# Designing a minibinder against a MaoC-like dehydratase domain

The site poses a mixed chemical problem: a strand offers backbone hydrogen bonds amid acidic side chains, while nearby methionines and aromatic rings need nonpolar cover. It belongs to the N-terminal MaoC-like dehydratase domain of a bacterial protein, here the target of a 91-residue minibinder. Every structure and effect comes from a model's prediction and scoring of the interface, not from measurement.

Target sequence: MLSEEDLNDKVGYQLPGGEYLLEPYKNWLTNDAVGAPNESSELAHPMFCYYGALASMGLSLEEFFAVFDASSDDGVMFGEAEIDIRRPLNPGSTYTVAGQVTGAIRKNSRKLGVFDLVDFELVLHDGDELVGVSRNSFIFPRELNNDYE

Starting binder: MRRYRLRPDGRVEVEADEGESPEDPSDFGIMAAFLSIAMQVPIKDFLDLVERLINDPALLAEFARRFGLDPDEARRRLRHALVILREVFGR

Predicted starting complex, target first:
Amino acid sequence: MLSEEDLNDKVGYQLPGGEYLLEPYKNWLTNDAVGAPNESSELAHPMFCYYGALASMGLSLEEFFAVFDASSDDGVMFGEAEIDIRRPLNPGSTYTVAGQVTGAIRKNSRKLGVFDLVDFELVLHDGDELVGVSRNSFIFPRELNNDYE
Amino acid sequence: MRRYRLRPDGRVEVEADEGESPEDPSDFGIMAAFLSIAMQVPIKDFLDLVERLINDPALLAEFARRFGLDPDEARRRLRHALVILREVFGR
Repeated sequence: MLSEEDLNDKVGYQLPGGEYLLEPYKNWLTNDAVGAPNESSELAHPMFCYYGALASMGLSLEEFFAVFDASSDDGVMFGEAEIDIRRPLNPGSTYTVAGQVTGAIRKNSRKLGVFDLVDFELVLHDGDELVGVSRNSFIFPRELNNDYE
Repeated sequence: MRRYRLRPDGRVEVEADEGESPEDPSDFGIMAAFLSIAMQVPIKDFLDLVERLINDPALLAEFARRFGLDPDEARRRLRHALVILREVFGR
């Protein structure tokens, strides 16, 4: 388990990033799954900002967890997410993805015991144009709160 | 600009710039349910849970009822969503 100081020092960690190709068939599958209109559309479902960001952040989930001295076996969970769509994404287009850790704080709750909340932000560009932002978090369980009530 | 806030209870809150119409939150459908689940279980268990939802008749029936679908339609939609979910969460 990281010390609180080592945890706080992770704020600003730059994710490797990458490129995300939004394949048209994946947009079709997503629209079909949610019951949205599924005509040949120039516009992607807004969730592809979230999907593309995570898929192309440049780390596997296990590699991300290892930055925080954790693995999936520790029971890491997703926290809430927020998506800003500046311009709708287009099926068939490729976006660059970049990101960084924006917050890292140790908390305690009755349900989770001691846990770390790590916030990170991923941005998608079409060339020089910022088209979307995905703000995500992970919850890292650290100690069960069985000794406190 | 549009902002989508994905809540742990499966709700999607939408905020839009002045003069833009909000999108219908129902366009997220079962994807909002999947994100709610992903926020409530360990990431390592999420895909297996989705697969169990597809393959367990009682769980599938309850999911289908929640979304107003017959079970065969629910299964089809879940399988299509799973292709995307594996790309994102299976890494």

Each step edits the working design, the best binder so far, and is compared with it.

## Arg7→Glu and Leu35→Met

Binder Arg7, on strand 1, forms a salt bridge with target Glu80, and Leu35, in binder helix 1, rests against target Met47 and Tyr50. Predicted affinity is about unchanged, and neither edit is kept. The methionine retains both contacts, while the glutamate faces a like charge, suggesting that this salt bridge matters little.

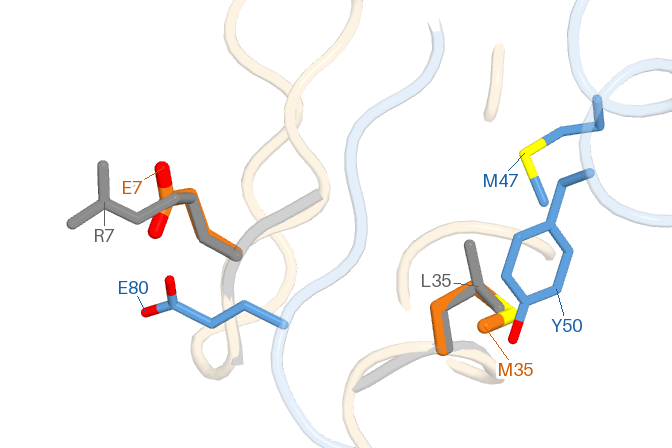
Leu35→Met and Arg7→Glu, with old side chains gray, new ones orange, and target Met47, Tyr50 and Glu80 blue. In every panel, a dashed line is a polar contact in that particular model; the text follows the consensus of the predictions, so the two can differ.

## Pro8→Gly, Phe28→Glu and Ile43→Asp

Binder Pro8 touches target Glu80, and binder Phe28 covers target His45, Pro46 and Met47. Ile43, in binder helix 2, nestles among target Phe65, Val76, Met77, Phe78 and Phe138, with a backbone hydrogen bond to Val76. The variant scores far below the working design and is discarded. It has no reliable modelled placement, but burying charges at two nonpolar patches is a likely cause.

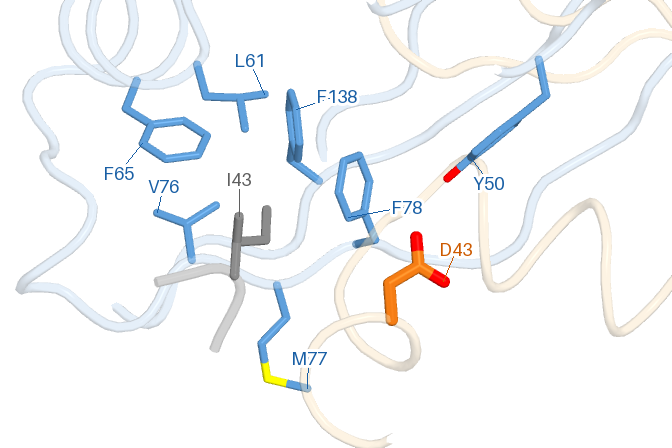
Ile43→Asp overlaid on the working design's pose, among target Phe65, Val76, Met77, Phe78 and Phe138.

## Ile30→Leu, Val88→Ile and Arg91→Gln

Binder Ile30 meets target Ala33, binder Val88 lies against target Tyr51 and Leu54, and binder Arg91 hydrogen-bonds to the backbone of target Ala55. Predicted affinity hardly moves, so the working design stands. The new isoleucine keeps valine's partners, while the other two residues only graze the target, so their former contacts seem dispensable.

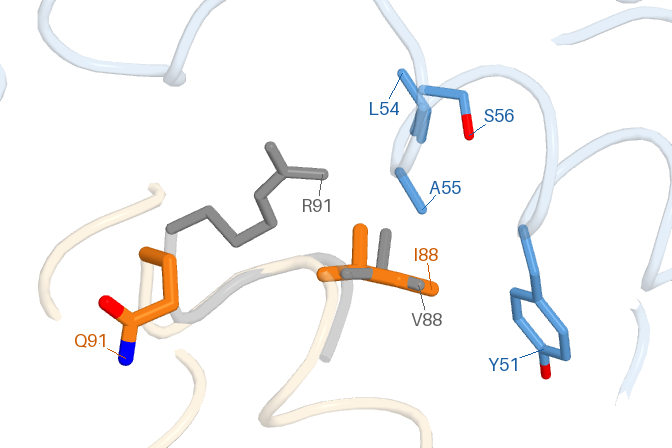
Val88→Ile and Arg91→Gln beside target Tyr51, Leu54 and Ala55.

## Met1→Leu and Ile84→Phe

Binder Met1 touches target Asp84 and Arg86; Ile84, in binder helix 4, touches target Lys26 and Tyr51. The pair is expected to reduce affinity and is dropped. Leucine preserves the terminal contacts, and phenylalanine adds target Leu29, Thr30 and Phe48, but binder Leu6 loses target Met47. The ring may crowd the interface despite touching more of it.

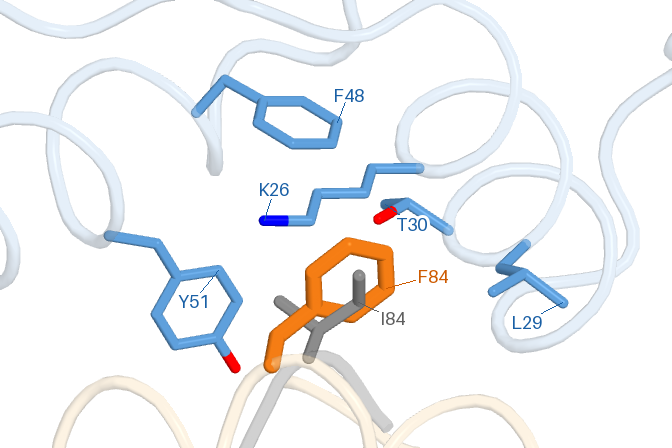
Ile84→Phe with target Lys26, Leu29, Thr30, Phe48 and Tyr51.

## Val41→Arg and Glu87→Asp

Binder loop residue Val41 grazes target Met77, and binder Glu87 leans on target Lys26 in a salt bridge. This step scores about level with the working design and is not adopted. Arginine remains peripheral and aspartate keeps the bridge, which may explain the tolerance.

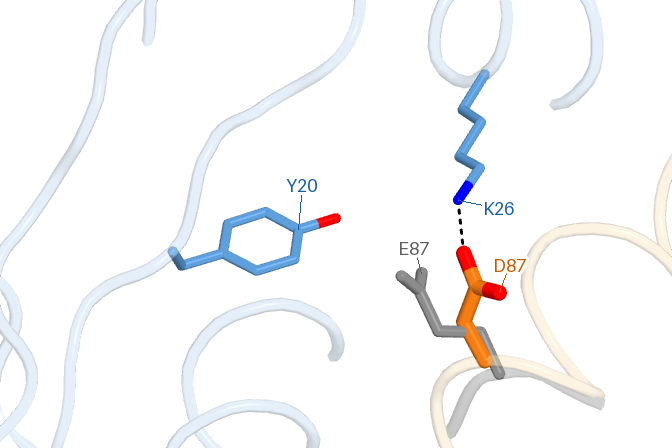
Glu87→Asp near target Tyr20 and Lys26.

## Ile30→Pro and Lys44→Arg

Binder Ile30 contacts target Ala33, while binder Lys44 lies along target Ser72 and Asp73. Predicted affinity stays much the same, and both edits are left behind. Proline meets target Val34 and arginine adds a salt bridge to target Asp73, perhaps offset by packing lost elsewhere along binder helix 1.

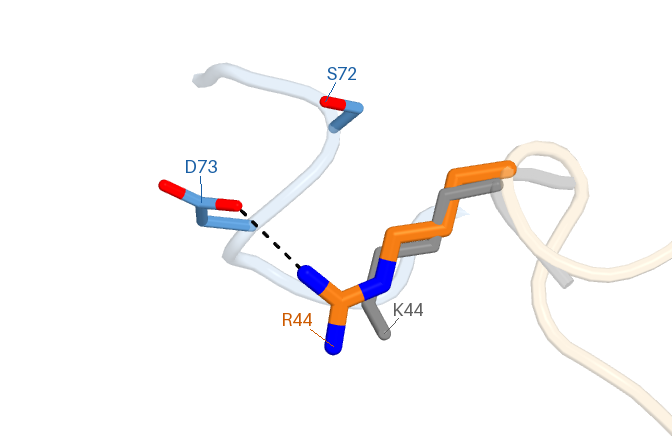
Lys44→Arg beside target Ser72 and Asp73.

## Leu6→Trp, Ala32→Ile and His80→Asn

On binder strand 1, Leu6 touches target Met47 and Ala81 and pairs with the latter's backbone. Binder Ala32 has no steady target contact, and binder His80 meets target Trp28 and Leu29 while hydrogen-bonding to Asp32. Predicted affinity increases, and all three edits enter the working design.

Tryptophan keeps leucine's contacts and reaches target Tyr50 and Ile83, while isoleucine settles on target Met47. Asparagine retains target Leu29 and the hydrogen bond. Fuller burial of the nonpolar patch is a plausible reason, although no edit is tested alone.

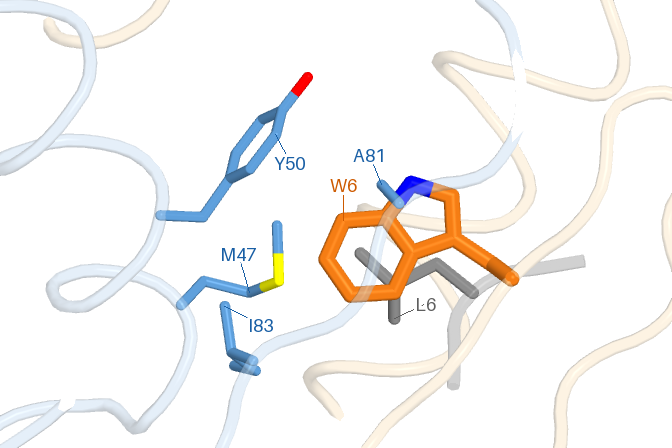
Leu6→Trp among target Met47, Tyr50, Ala81 and Ile83.

## Pro25→Ile and Asn80→Arg

Pro25, in binder helix 1, makes no steady target contact; binder Asn80 touches target Leu29 and hydrogen-bonds to Asp32. Predicted affinity is lower, so neither edit stays. Arginine forms a salt bridge with target Asp32, but binder Leu85 loses target Tyr51, and isoleucine finds no partner. Either arginine's bulk or an exposed nonpolar side chain could be responsible.

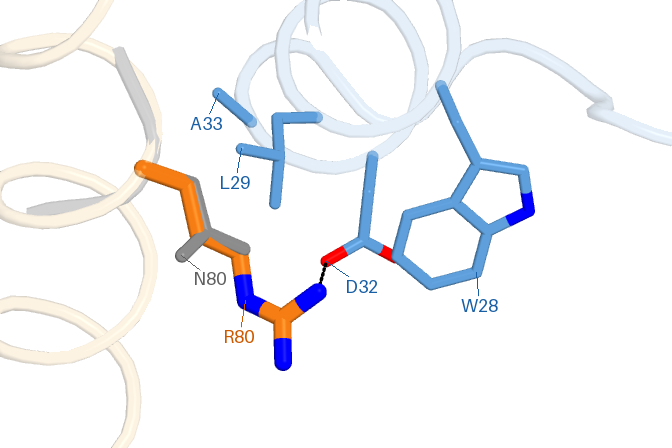
Asn80→Arg with target Trp28, Leu29, Asp32 and Ala33.

## Asp27→Tyr, Leu85→Tyr and Val88→Ala

Binder Asp27 has no steady partner at this stage. Binder Leu85 and Val88 both touch target Tyr51, and the valine also reaches target Leu54. The combination scores below the working design and is set aside. Neither tyrosine gains a partner, alanine loses target Leu54, and binder Trp6 loses target Tyr50, suggesting looser nonpolar packing.

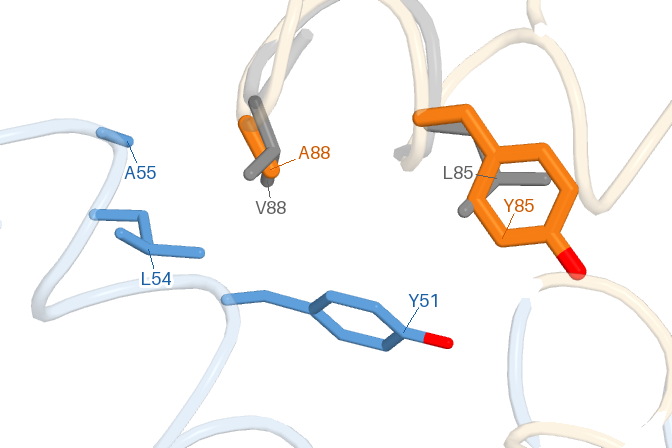
Val88→Ala and Leu85→Tyr near target Tyr51, Leu54 and Ala55.

## Val41→Arg, Ala81→Leu and Leu85→Tyr

Binder Val41 and Ala81 brush target Met77 and Ala33, respectively, and binder Leu85 rests on target Tyr51. Predicted affinity decreases sharply, and the edits are rejected. The binder adopts a different pose, with arginine hydrogen-bonding to the backbone of target Asp32 and Ala33, leucine grazing target Leu29, and tyrosine lacking steady contact. Added bulk on binder helix 4 may not fit the earlier arrangement.

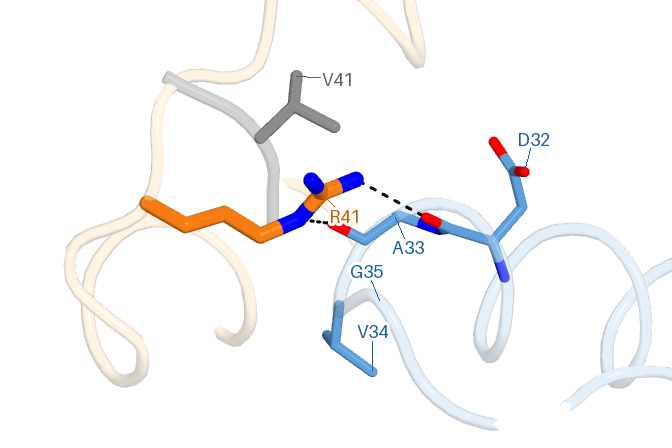
Val41→Arg near target Asp32, Ala33, Val34 and Gly35, with the working design overlaid on the variant's pose.

## Phe28→His, Met31→Ile and Leu85→Glu

Binder Phe28 now only skims target His45, binder Met31 touches target Val34, and binder Leu85 meets target Tyr51. These edits are expected to reduce affinity and are not kept. Histidine makes only glancing contacts, isoleucine adds target Met47, and glutamate hydrogen-bonds to target Tyr51. That bond may not repay the cost of taking a charge out of water; binder Trp6 also loses target Tyr50.

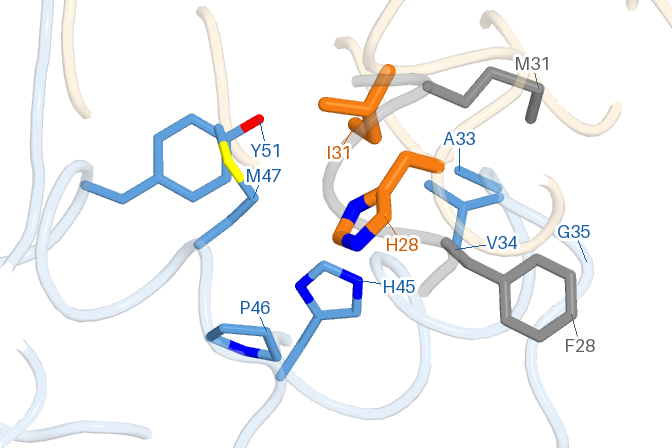
Phe28→His and Met31→Ile around target Val34, His45, Pro46 and Met47.

## Arg7→Lys and Pro25→Tyr

Binder Arg7 lies against target Glu80 in a salt bridge, while binder Pro25 has no steady partner. Predicted affinity decreases, leaving the working design in place. Lysine keeps the bridge and tyrosine stays off the target, so their own contacts do not explain the result. The effect may be indirect, since binder Met31 and Leu85 lose target Val34 and Tyr51, respectively.

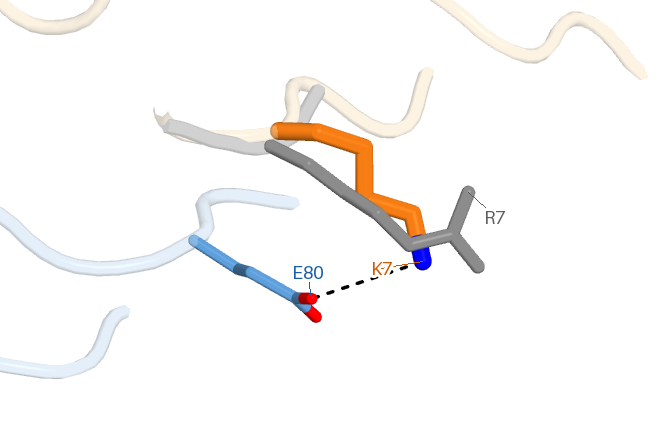
Arg7→Lys beside target Glu80.

## Trp6→Pro, Ile32→Pro and Lys44→Ala

Binder Trp6 spans target Met47, Tyr50, Ala81 and Ile83. Binder Ile32 also meets target Met47, and binder Lys44 touches target Ser72 and Asp73. The variant scores below the working design and is dropped. Binder Pro6 touches only target Ala81 and, lacking an amide hydrogen, loses the backbone bond. The other proline loses target Met47, and alanine keeps only target Ser72. Weaker strand pairing and packing probably both contribute.

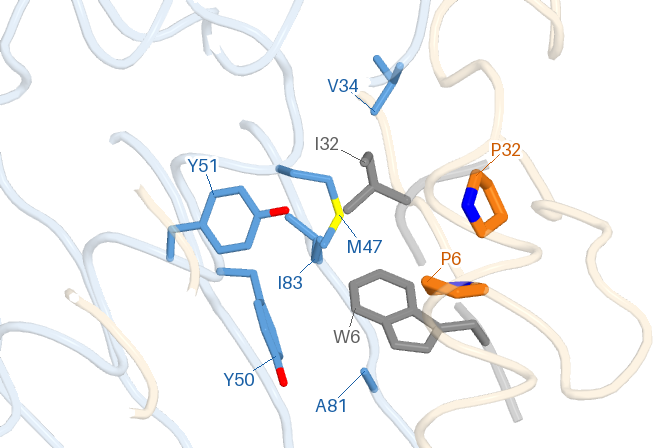
Trp6→Pro and Ile32→Pro with target Met47, Tyr50, Ala81 and Ile83.

## Arg2→Met and Phe89→Ile

Binder Arg2 pairs through its backbone with target Ile85, and Phe89, in binder helix 4, sits among target Tyr50, Leu54, Leu61 and Phe78. Predicted affinity is lower, and neither edit carries forward. Methionine preserves the backbone bond, whereas isoleucine reaches only target Leu61, making the missing ring the likelier cause.

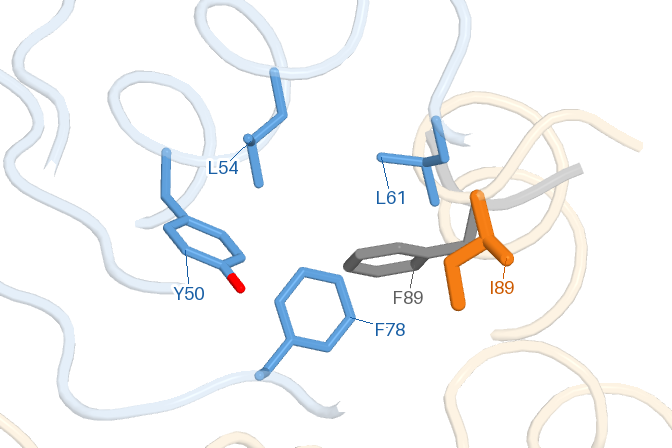
Phe89→Ile among target Tyr50, Leu54, Leu61 and Phe78.

## Pro25→Asp and Gln40→Glu

Binder Pro25 has no steady target contact, and binder loop residue Gln40 just brushes target Met77. Together the edits are expected to enhance affinity, and both join the working design.

Neither new residue gains a partner, so direct contacts offer no explanation. Elsewhere, binder Trp6, Pro8 and Phe28 gain target Glu82, Phe78 and Pro46, respectively. A small polar residue at binder position 25 may seat helix 1 better than proline, isoleucine or tyrosine, but its effect cannot be separated from that of the glutamate.

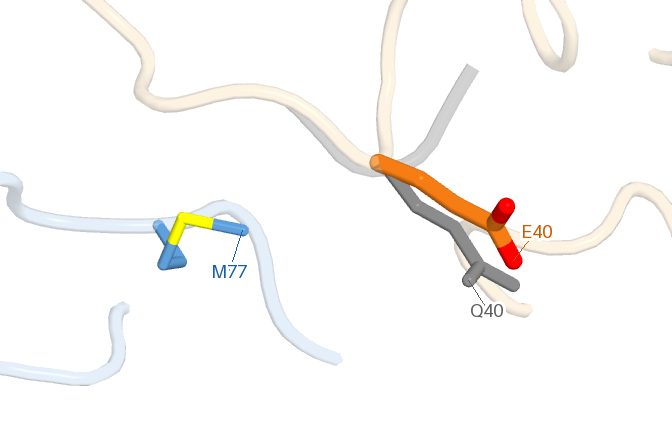
Gln40→Glu beside target Met77.

## Phe28→Val, Val41→Arg and Leu85→Tyr

Binder Phe28 now covers target Pro46, Met47 and Ile83. Binder Val41 grazes target Met77 and Phe78, and binder Leu85 touches target Tyr51. Predicted affinity is far lower, and the edits are discarded. The pose changes, leaving the new valine skimming target Lys26 and the other two without steady contacts. Losing the ring may matter, though the earlier step that changes pose also combines Val41→Arg with Leu85→Tyr.

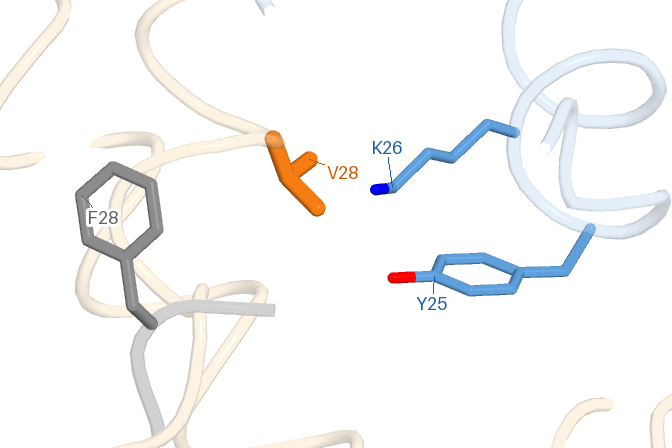
Phe28→Val near target Tyr25 and Lys26, with the working design overlaid on the variant's pose.

## The resulting design

The best design overall carries Leu6→Trp, Pro25→Asp, Ala32→Ile, Gln40→Glu and His80→Asn. It scores above the starting binder, and its interface is predicted with confidence.

Final binder: MRRYRWRPDGRVEVEADEGESPEDDSDFGIMIAFLSIAMEVPIKDFLDLVERLINDPALLAEFARRFGLDPDEARRRLRNALVILREVFGR

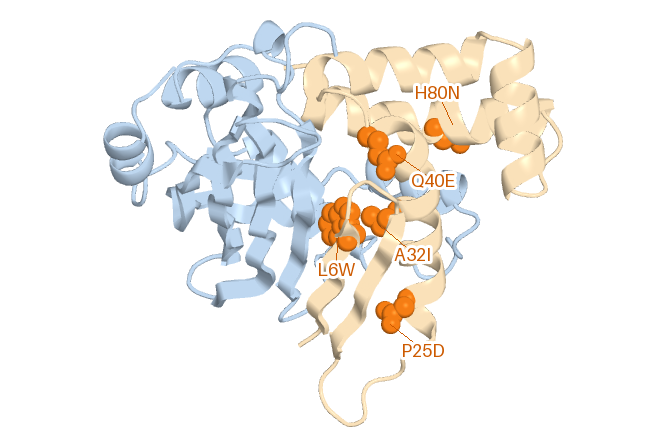
The final complex, with the target pale blue, the binder pale orange and side chains that differ from the start as orange spheres.

## What this target wants from a binder

The predictions favor a binder strand whose positions 2, 4 and 6 pair with the backbone of target Ile85, Ile83 and Ala81, backed by nonpolar packing. Binder Trp6, Phe28 and Ile32 surround target Met47, while binder Ile43 and Phe89 cover the patch around target Phe78. Medium aliphatic side chains at binder positions 84, 85 and 88 suit target Tyr51. At the rim, the favored design offers target Asp32 a compact hydrogen-bonding partner at binder position 80, offers target Lys26 an acid at 87, and carries acids at 25 and 40.

The predictions disfavor charges at nonpolar contacts, proline in the paired strand, smaller replacements for the binder's aromatic residues at 6, 28 and 89, and rings at binder positions 84 and 85. Each preference is inferred from grouped edits, and an added salt bridge or contact does not guarantee higher predicted affinity.